# Side-chain chemistry of a minibinder against a Kwoniella ubiquitin-like domain protein

The site on this ubiquitin-like domain-containing protein from Kwoniella mixes nonpolar and charged side chains across strands and loops. A binder must cover the oily surfaces without stranding polar groups away from water. All structures and binding effects described here were computed, not measured.

Target sequence: MSPNKEIQVTLYEIKRVENGRPVCDNKPYPSTIRMNEKLEMLFNKWQKEREPETPLREFEFLLYQRRHDEPETGMTSGGGQSPNKGAIRLKGDQTPEQVHMQDGARIFVKREDLQCSTEQEPQVA

Starting 67-residue minibinder: NKAIKIAKKFAKKASKPTRKYYNYFIKYLENGGDGEMDFSEEMSEEDDFNRIVMFTIIESEIKRALQ

The predicted pose of the binder on its target:
């Protein structure tokens, strides 16, 4: 795998939760990044274009990769899995190579203060 | 222990579809965070993705409430 290979990525912003489902913005953000490039370059571009009024640190970036067609990782059944296994919280100082990001990766963006209890007001002091 | 109390509080206020995710997360916490939920039933890729994202949001929500 060439470390300077360029891959396609798409960012989706999660706006809220409805009926047990995350609701994303209907404006996907397609972009590219090199495998050895820091993710902060991509995150800054997204933030400047889509959320310029909100500091980047107010967001979380999640990588979920389907289509891992390696053998079912040795049949890791039998013990169950943690509730959110398969999602990676991304940091700006990481590279796609370090997190094993694949071409066509989907990155989900949400505000760190997003609430799942959408039927009630947030409980703030 | 505090995390479980907070998660139960949020679960009571959530809609039925969302509450099931809180209930799974609560069972995970009651097992000490080392116990794993068994999702041995096959799920579509969309449902599996949806579940993972929901649990990630709930985890962040609970962590924030603990601060």
């Amino acid at each position: 795998m060439s470390p300077n290979k360029e891959i396609q990525v798409t960012l989706y912003e999660i706006k809220r939760v409805e009926n047990g489902r995350p609701v994303c913005d209907n404006k996907p953000y397609p972009s590219t990044i090199r495998m050895n490039e820091k993710l902060e370059m991509l995150f800054n571009k997204w933030q400047k274009e889509r959320e310029p009024e909100t500091p980047l640190r107010e967001f979380e970036f999640l990588l979920y990769q389907r289509r891992h067609d390696e053998p079912e990782t040795g049949m890791t059944s039998g013990g169950g899995q943690s509730p959110n296994k398969g999602a990676i919280r991304l940091k700006g100082d990481q590279t796609p190579e370090q997190v094993h990001m694949q071409d066509g990766a989907r990155i989900f963006v949400k505000r760190e203060d997003l609430q799942c209890s959408t039927e009630q007001e947030p409980q703030v002091a | 222990n505090k995390a479980i109390k907070i998660a139960k509080k949020f679960a009571k206020k959530a809609s039925k579809p969302t509450r099931k995710y809180y209930n799974y997360f609560i069972k995970y916490l009651e097992n000490g965070g080392d116990g794993e939920m068994d999702f041995s039933e096959e799920m579509s890729e969309e449902d599996d993705f949806n579940r993972i994202v929901m649990f990630t949001i709930i985890e962040s929500e609970i962590k924030r409430a603990l601060q």

The starting binder engaged the target mainly through its third helix, supported by its second. Each variant was compared with the parent sequence, the best design up to that point.

## 1. Glu36 to Pro and Thr56 to Ile

Binder loop residue Glu36 touched target Gln81, and Thr56, in the third helix, rested against target Leu62. Taken together, the mutations were predicted to favor binding, and both were carried forward. Pro36 made no persistent contact, while Ile56 still met Leu62. Isoleucine plausibly suited that nonpolar neighbor better, although neither mutation was tested alone.

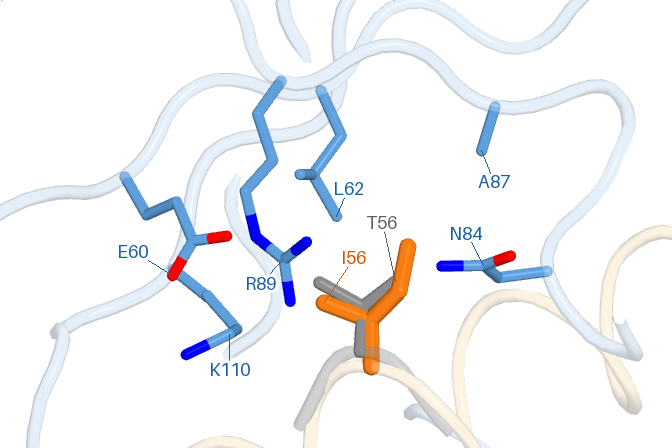
Thr56 to Ile near target Leu62, Ala87 and Arg89, with the old side chain gray, the new one orange and target residues blue. Here and below, any dashes link polar atoms that lie close in one sampled model; the description keeps to bonds found in a majority of the models.

## 2. Ala14 to His and Asn50 to Trp

Binder loop residue Ala14 had no regular partner; third-helix Asn50 hydrogen-bonded to the target's Gly20 backbone and touched Arg21. Bearing both substitutions, the binder was predicted to bind less strongly. His14 reached target Cys116 and Thr118, and Trp50 spread over target Arg21, Pro22, Cys24 and Phe108. The added packing may not have repaid lost polar links to target Gly20, Tyr64 and Arg106.

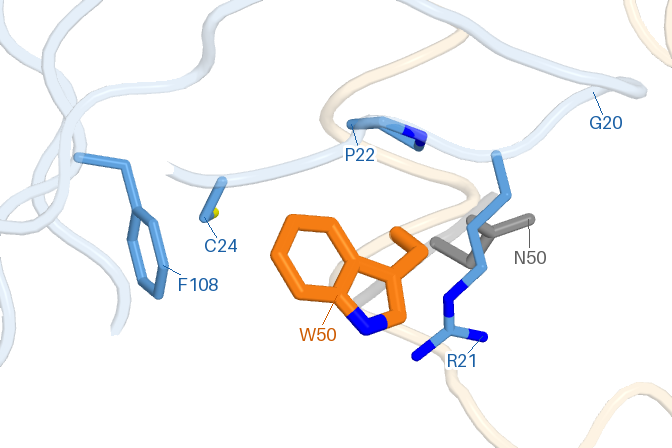
Asn50 to Trp among target Gly20, Arg21, Pro22, Cys24 and Phe108.

## 3. Pro17 to Ser and Arg64 to Lys

Binder Pro17, in the second helix, touched target Asn19. Arg64, late in the third, hydrogen-bonded to the target's Glu112 backbone and contacted Asp113. Judged against the parent sequence, the variant's modelled hold was looser. Ser17 retained its contact, but Lys64 only grazed Asp113, suggesting that lysine could not replace arginine's longer, hydrogen-bonding side chain.

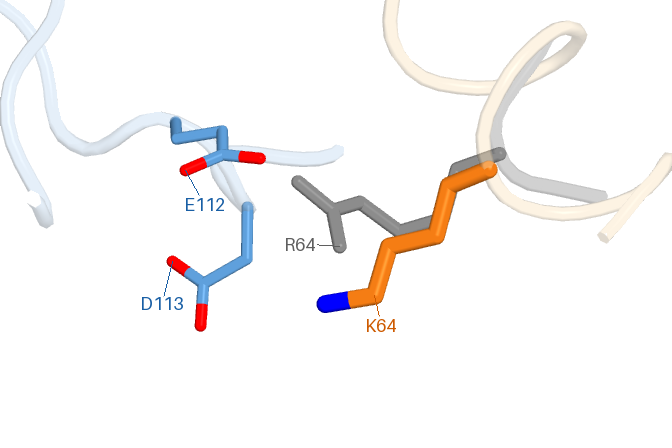
Arg64 to Lys beside target Glu112 and Asp113.

## 4. Met37 to Phe and Asp48 to Ile

Binder loop residue Met37 lay against target Pro83, and third-helix Asp48 hydrogen-bonded to target Tyr64. In combination, the mutations were predicted to disfavor binding strongly. The binder could no longer be placed reliably, so no contacts were available to explain the loss or assign it to either mutation.

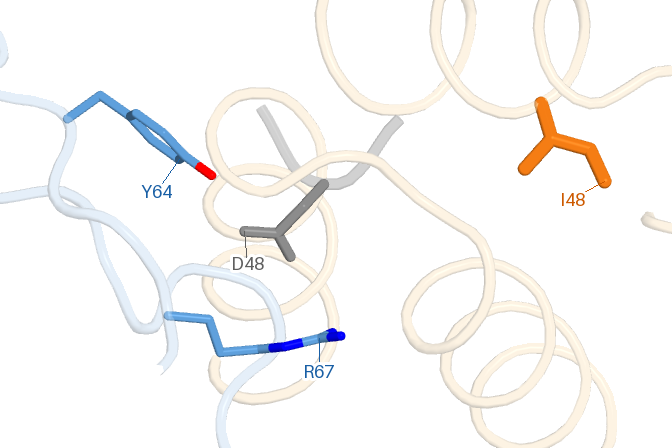
Asp48 to Ile, laid onto the parent's pose near target Tyr64 and Arg67.

## 5. Pro17 to Leu and Met54 to Glu

Binder Pro17 touched target Asn19, while third-helix Met54 nestled among target Val17, Gly20, Pro22 and Cys116. With these substitutions, the binder was expected to bind far less strongly. No dependable binding arrangement emerged. Burying a carboxylate in methionine's largely nonpolar niche was a likely cause, though Leu17 may have contributed.

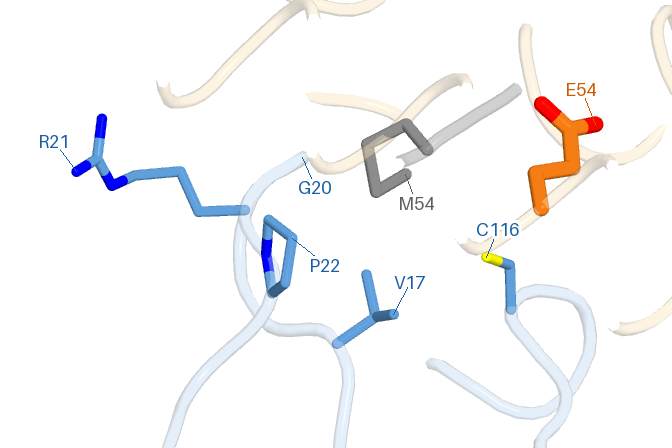
Met54 to Glu, laid onto the parent's pose among target Val17, Gly20, Pro22 and Cys116.

## 6. Met37 to Leu and Glu45 to Leu

Binder Met37 contacted target Pro83. Glu45, early in the third helix, touched target Tyr64 and formed salt bridges with target Arg66 and Arg106. Relative to the parent sequence, the predicted grip was looser. Leu37 lost steady contact, and Leu45 lay against Tyr64 and Arg66. Leucine cannot pair with arginine's charge, which probably explained part of the decline.

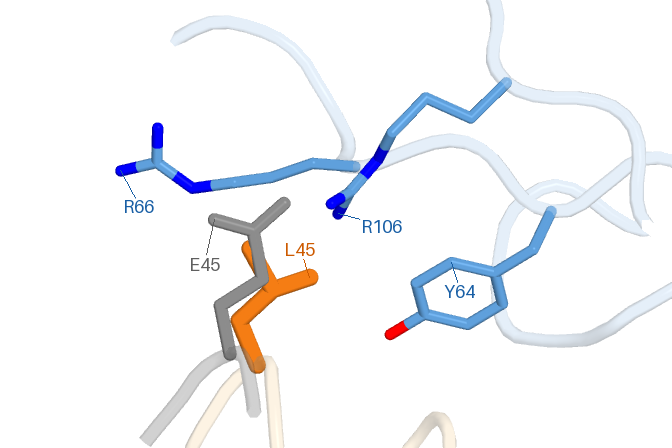
Glu45 to Leu beside target Tyr64, Arg66 and Arg106.

## 7. Ser60 to Gln and Glu61 to His

In the binder's third helix, Ser60 brushed target Glu60, Arg89, Lys110 and Glu112. Binder Glu61 touched target Gln115 and hydrogen-bonded to the Cys116 and Ser117 backbone and the Ser117 side chain. Together, the mutations were computed to disfavor binding. Gln60 hydrogen-bonded to target Glu60 and Lys110, and His61 to Gln115. These bonds perhaps could not replace the carboxylate's hold on the target backbone.

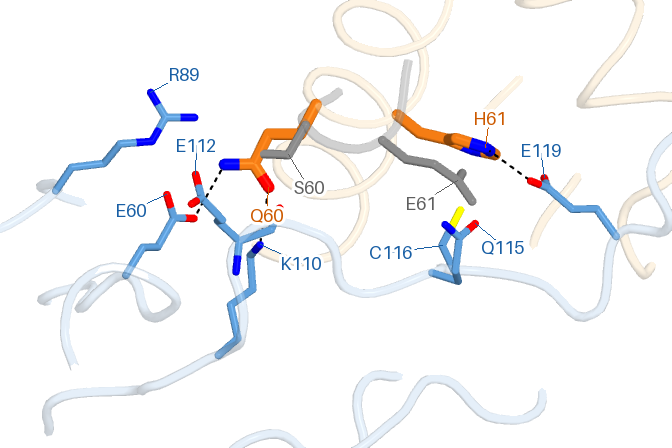
Ser60 to Gln and Glu61 to His near target Glu60, Lys110, Gln115 and Cys116.

## 8. Phe49 to Met

Binder Phe49, in the third helix, lay against target Tyr64 and Phe108. Bearing methionine, the binder was predicted to bind with about unchanged strength, and Phe49 was retained. Met49 contacted both rings, suggesting that nonpolar bulk mattered more here than aromaticity.

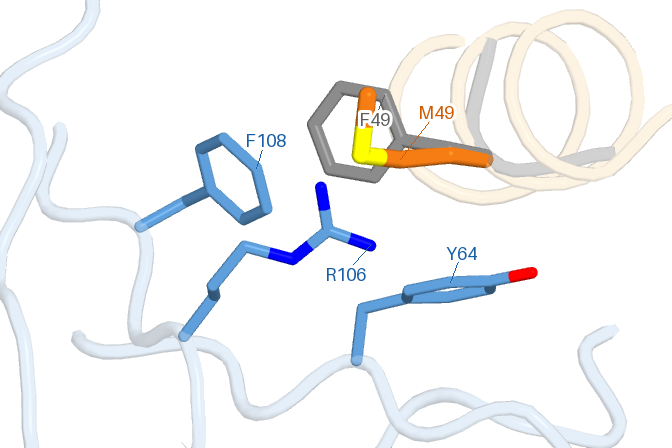
Phe49 to Met beside target Tyr64, Arg106 and Phe108.

## 9. Lys12 to His and Glu41 to Lys

Binder Lys12, in the first helix, had no lasting target contact, and loop residue Glu41 only skimmed target Arg67. The variant's modelled hold was neither firmer nor looser, and the parent sequence stood. Neither new residue engaged the target steadily, consistent with both positions being peripheral at this stage.

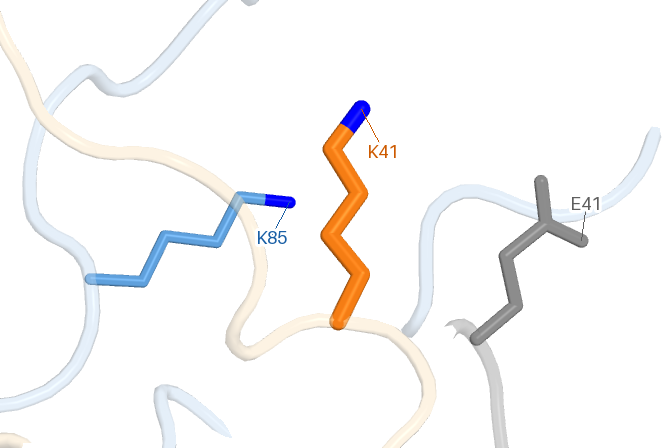
Glu41 to Lys near target Lys85, with the parent laid onto the variant's pose.

## 10. Val53 to Asn and Ile56 to Asp

Midway along the binder's third helix, Val53 met target Pro22 and Ile56 met target Leu62. Taken as a pair, the mutations were predicted to disfavor binding heavily. The complex had no trustworthy geometry. Polar groups facing nonpolar partners probably carried a steep cost in shedding water, although each mutation's share was unresolved.

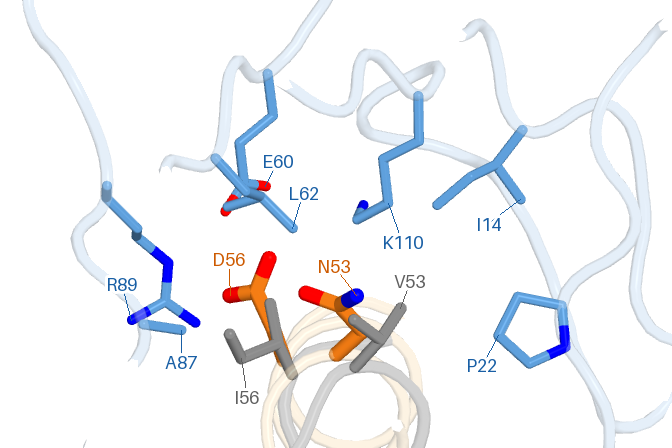
Val53 to Asn and Ile56 to Asp, laid onto the parent's pose near target Pro22, Leu62 and Ala87.

## 11. Asp48 to Asn

Binder Asp48 hydrogen-bonded to target Tyr64. Bearing asparagine, the binder was predicted to bind far more strongly, and this variant became the parent sequence. Asn48 only brushed target Tyr64 and Arg66, but binder loop residue Phe39 now settled against target Tyr64, Gln65 and Arg66. Releasing the hydrogen bond may have let that ring dock. Charge removal was not necessarily sufficient, since neutral Ile48 had fared poorly alongside Phe37.

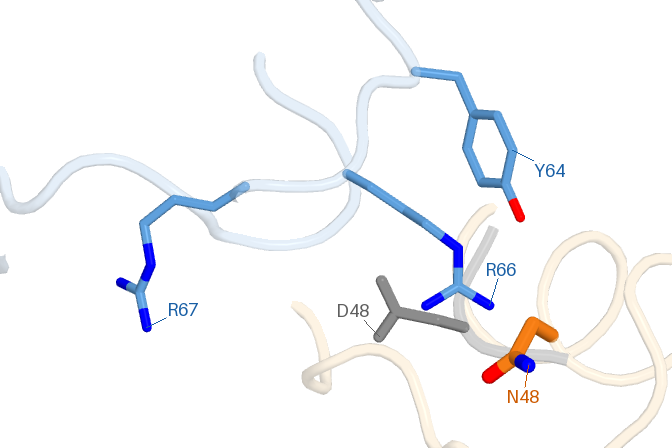
Asp48 to Asn near target Tyr64, Arg66 and Arg67.

## 12. Pro17 to Gly and Glu59 to Asp

Binder Pro17 touched target Asn19, and third-helix Glu59 formed a salt bridge with target Arg89. Judged against the parent sequence, the computed hold was firmer, and both mutations were kept. Asp59 preserved the bridge, while the Gly17 backbone and binder Ser15 hydrogen-bonded to Asn19. Glycine may have allowed a closer fit than serine or leucine had, but its effect was never isolated.

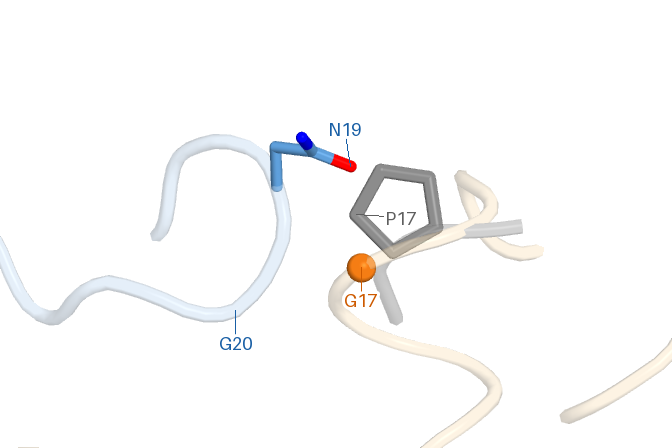
Pro17 to Gly beside target Asn19 and Gly20.

## 13. Ile56 to Glu

Binder Ile56 contacted target Leu62, Asn84 and Ala87, and its backbone hydrogen-bonded to target Arg89. Taken on its own, the mutation was predicted to disfavor binding strongly. Glu56 still touched Leu62 and gained a salt bridge with Arg89, but binder Phe39 lost its contacts, and binder Asn48 bonded to target Tyr64. The new bridge presumably could not offset placing charge on a nonpolar patch.

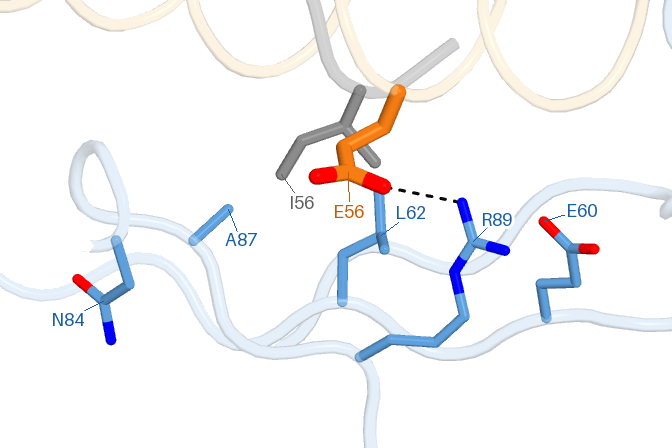
Ile56 to Glu among target Leu62, Asn84, Ala87 and Arg89.

## 14. Phe39 to Ser

Binder Phe39 rested against target Tyr64, Gln65, Arg66 and Gly86. With serine there, the binder was expected to bind far less strongly. Ser39 found no stable partner, and binder Phe49 and Asn50 also lost contacts. Serine was probably too small to replace the ring, supporting the inference that Phe39 docking underlay the gain from Asn48.

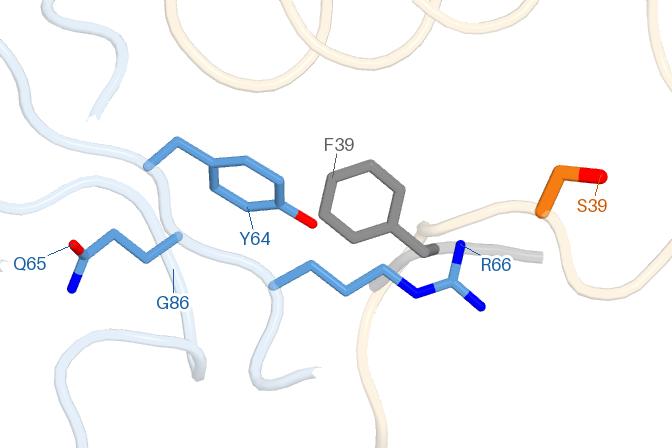
Phe39 to Ser beside target Tyr64, Gln65, Arg66 and Gly86.

## 15. Phe39 to Lys and Glu45 to Leu

Binder Phe39 occupied the same patch, while Glu45 hydrogen-bonded to target Tyr64 and paired with target Arg106. Compared with the parent sequence, the predicted hold was much looser. Neither new residue kept steady contact, the binder shifted, and its Phe49 left Tyr64. Losing both the ring and the acid likely unmoored this end, where nearby target arginines might also have repelled lysine.

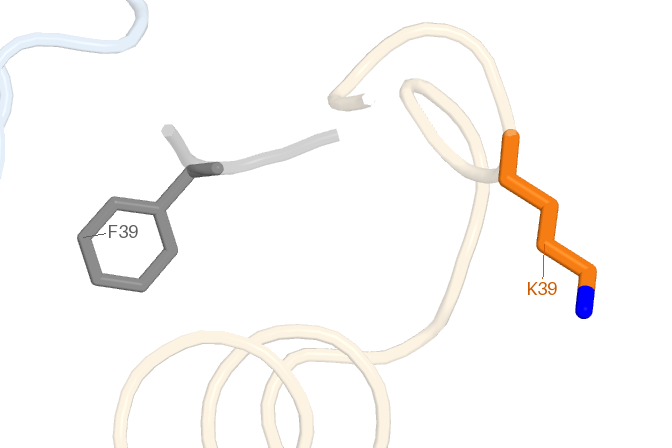
Phe39 to Lys, with the parent laid onto the variant's pose and no target residue close enough to draw.

## 16. Arg64 to Met

Binder Arg64 formed a salt bridge with target Glu112 and touched Asp113. By itself, the mutation was computed to disfavor binding sharply. Met64 contacted both acidic residues without complementing their charge, and binder Ile56 lost its backbone bond to target Arg89. Together with the earlier lysine variant, this suggested a need for arginine's combination of charge, reach and hydrogen bonding.

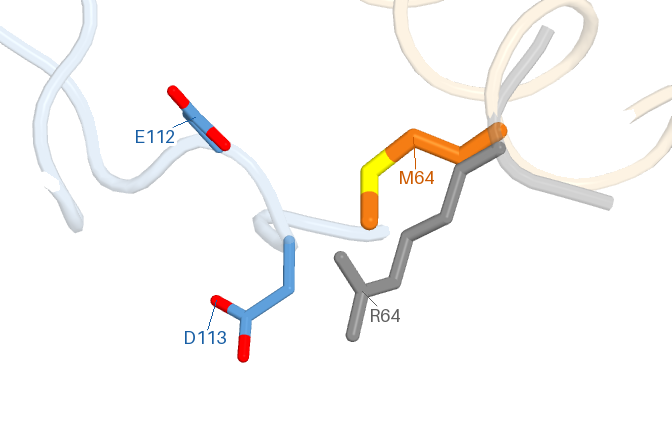
Arg64 to Met beside target Glu112 and Asp113.

## The final design and the target's preferences

Variant 12 was the best overall and was predicted to bind far better than the starting design. It carried Pro17 to Gly, Glu36 to Pro, Asp48 to Asn, Thr56 to Ile and Glu59 to Asp.

Final sequence: NKAIKIAKKFAKKASKGTRKYYNYFIKYLENGGDGPMDFSEEMSEEDNFNRIVMFIIIDSEIKRALQ

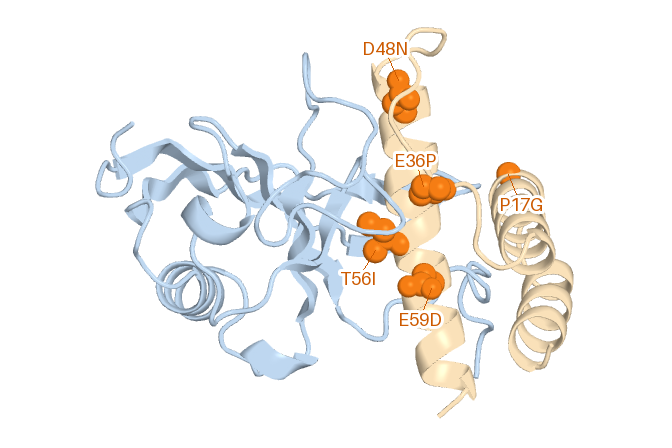
The final complex, with the target pale blue, the binder pale orange and side chains that differ from the start as orange spheres.

The predictions favored a nonpolar center on the binder: Ile56 against target Leu62 and Ala87, Val53 and Met54 around target Pro22, and phenylalanine or methionine at position 49 against target Tyr64 and Phe108. They also favored binder Phe39 docked beside target Tyr64, accompanied by a neutral amide at position 48.

Around this center, they favored binder Arg64 facing target Glu112. Paired mutations gave more tentative support to binder Glu45 near target Arg106, Glu61 along the target's Cys116 and Ser117 backbone, and Gly17 beside target Asn19. The predictions argued against acids in the nonpolar center, removing the Phe39 ring, and trading established polar links for extra packing.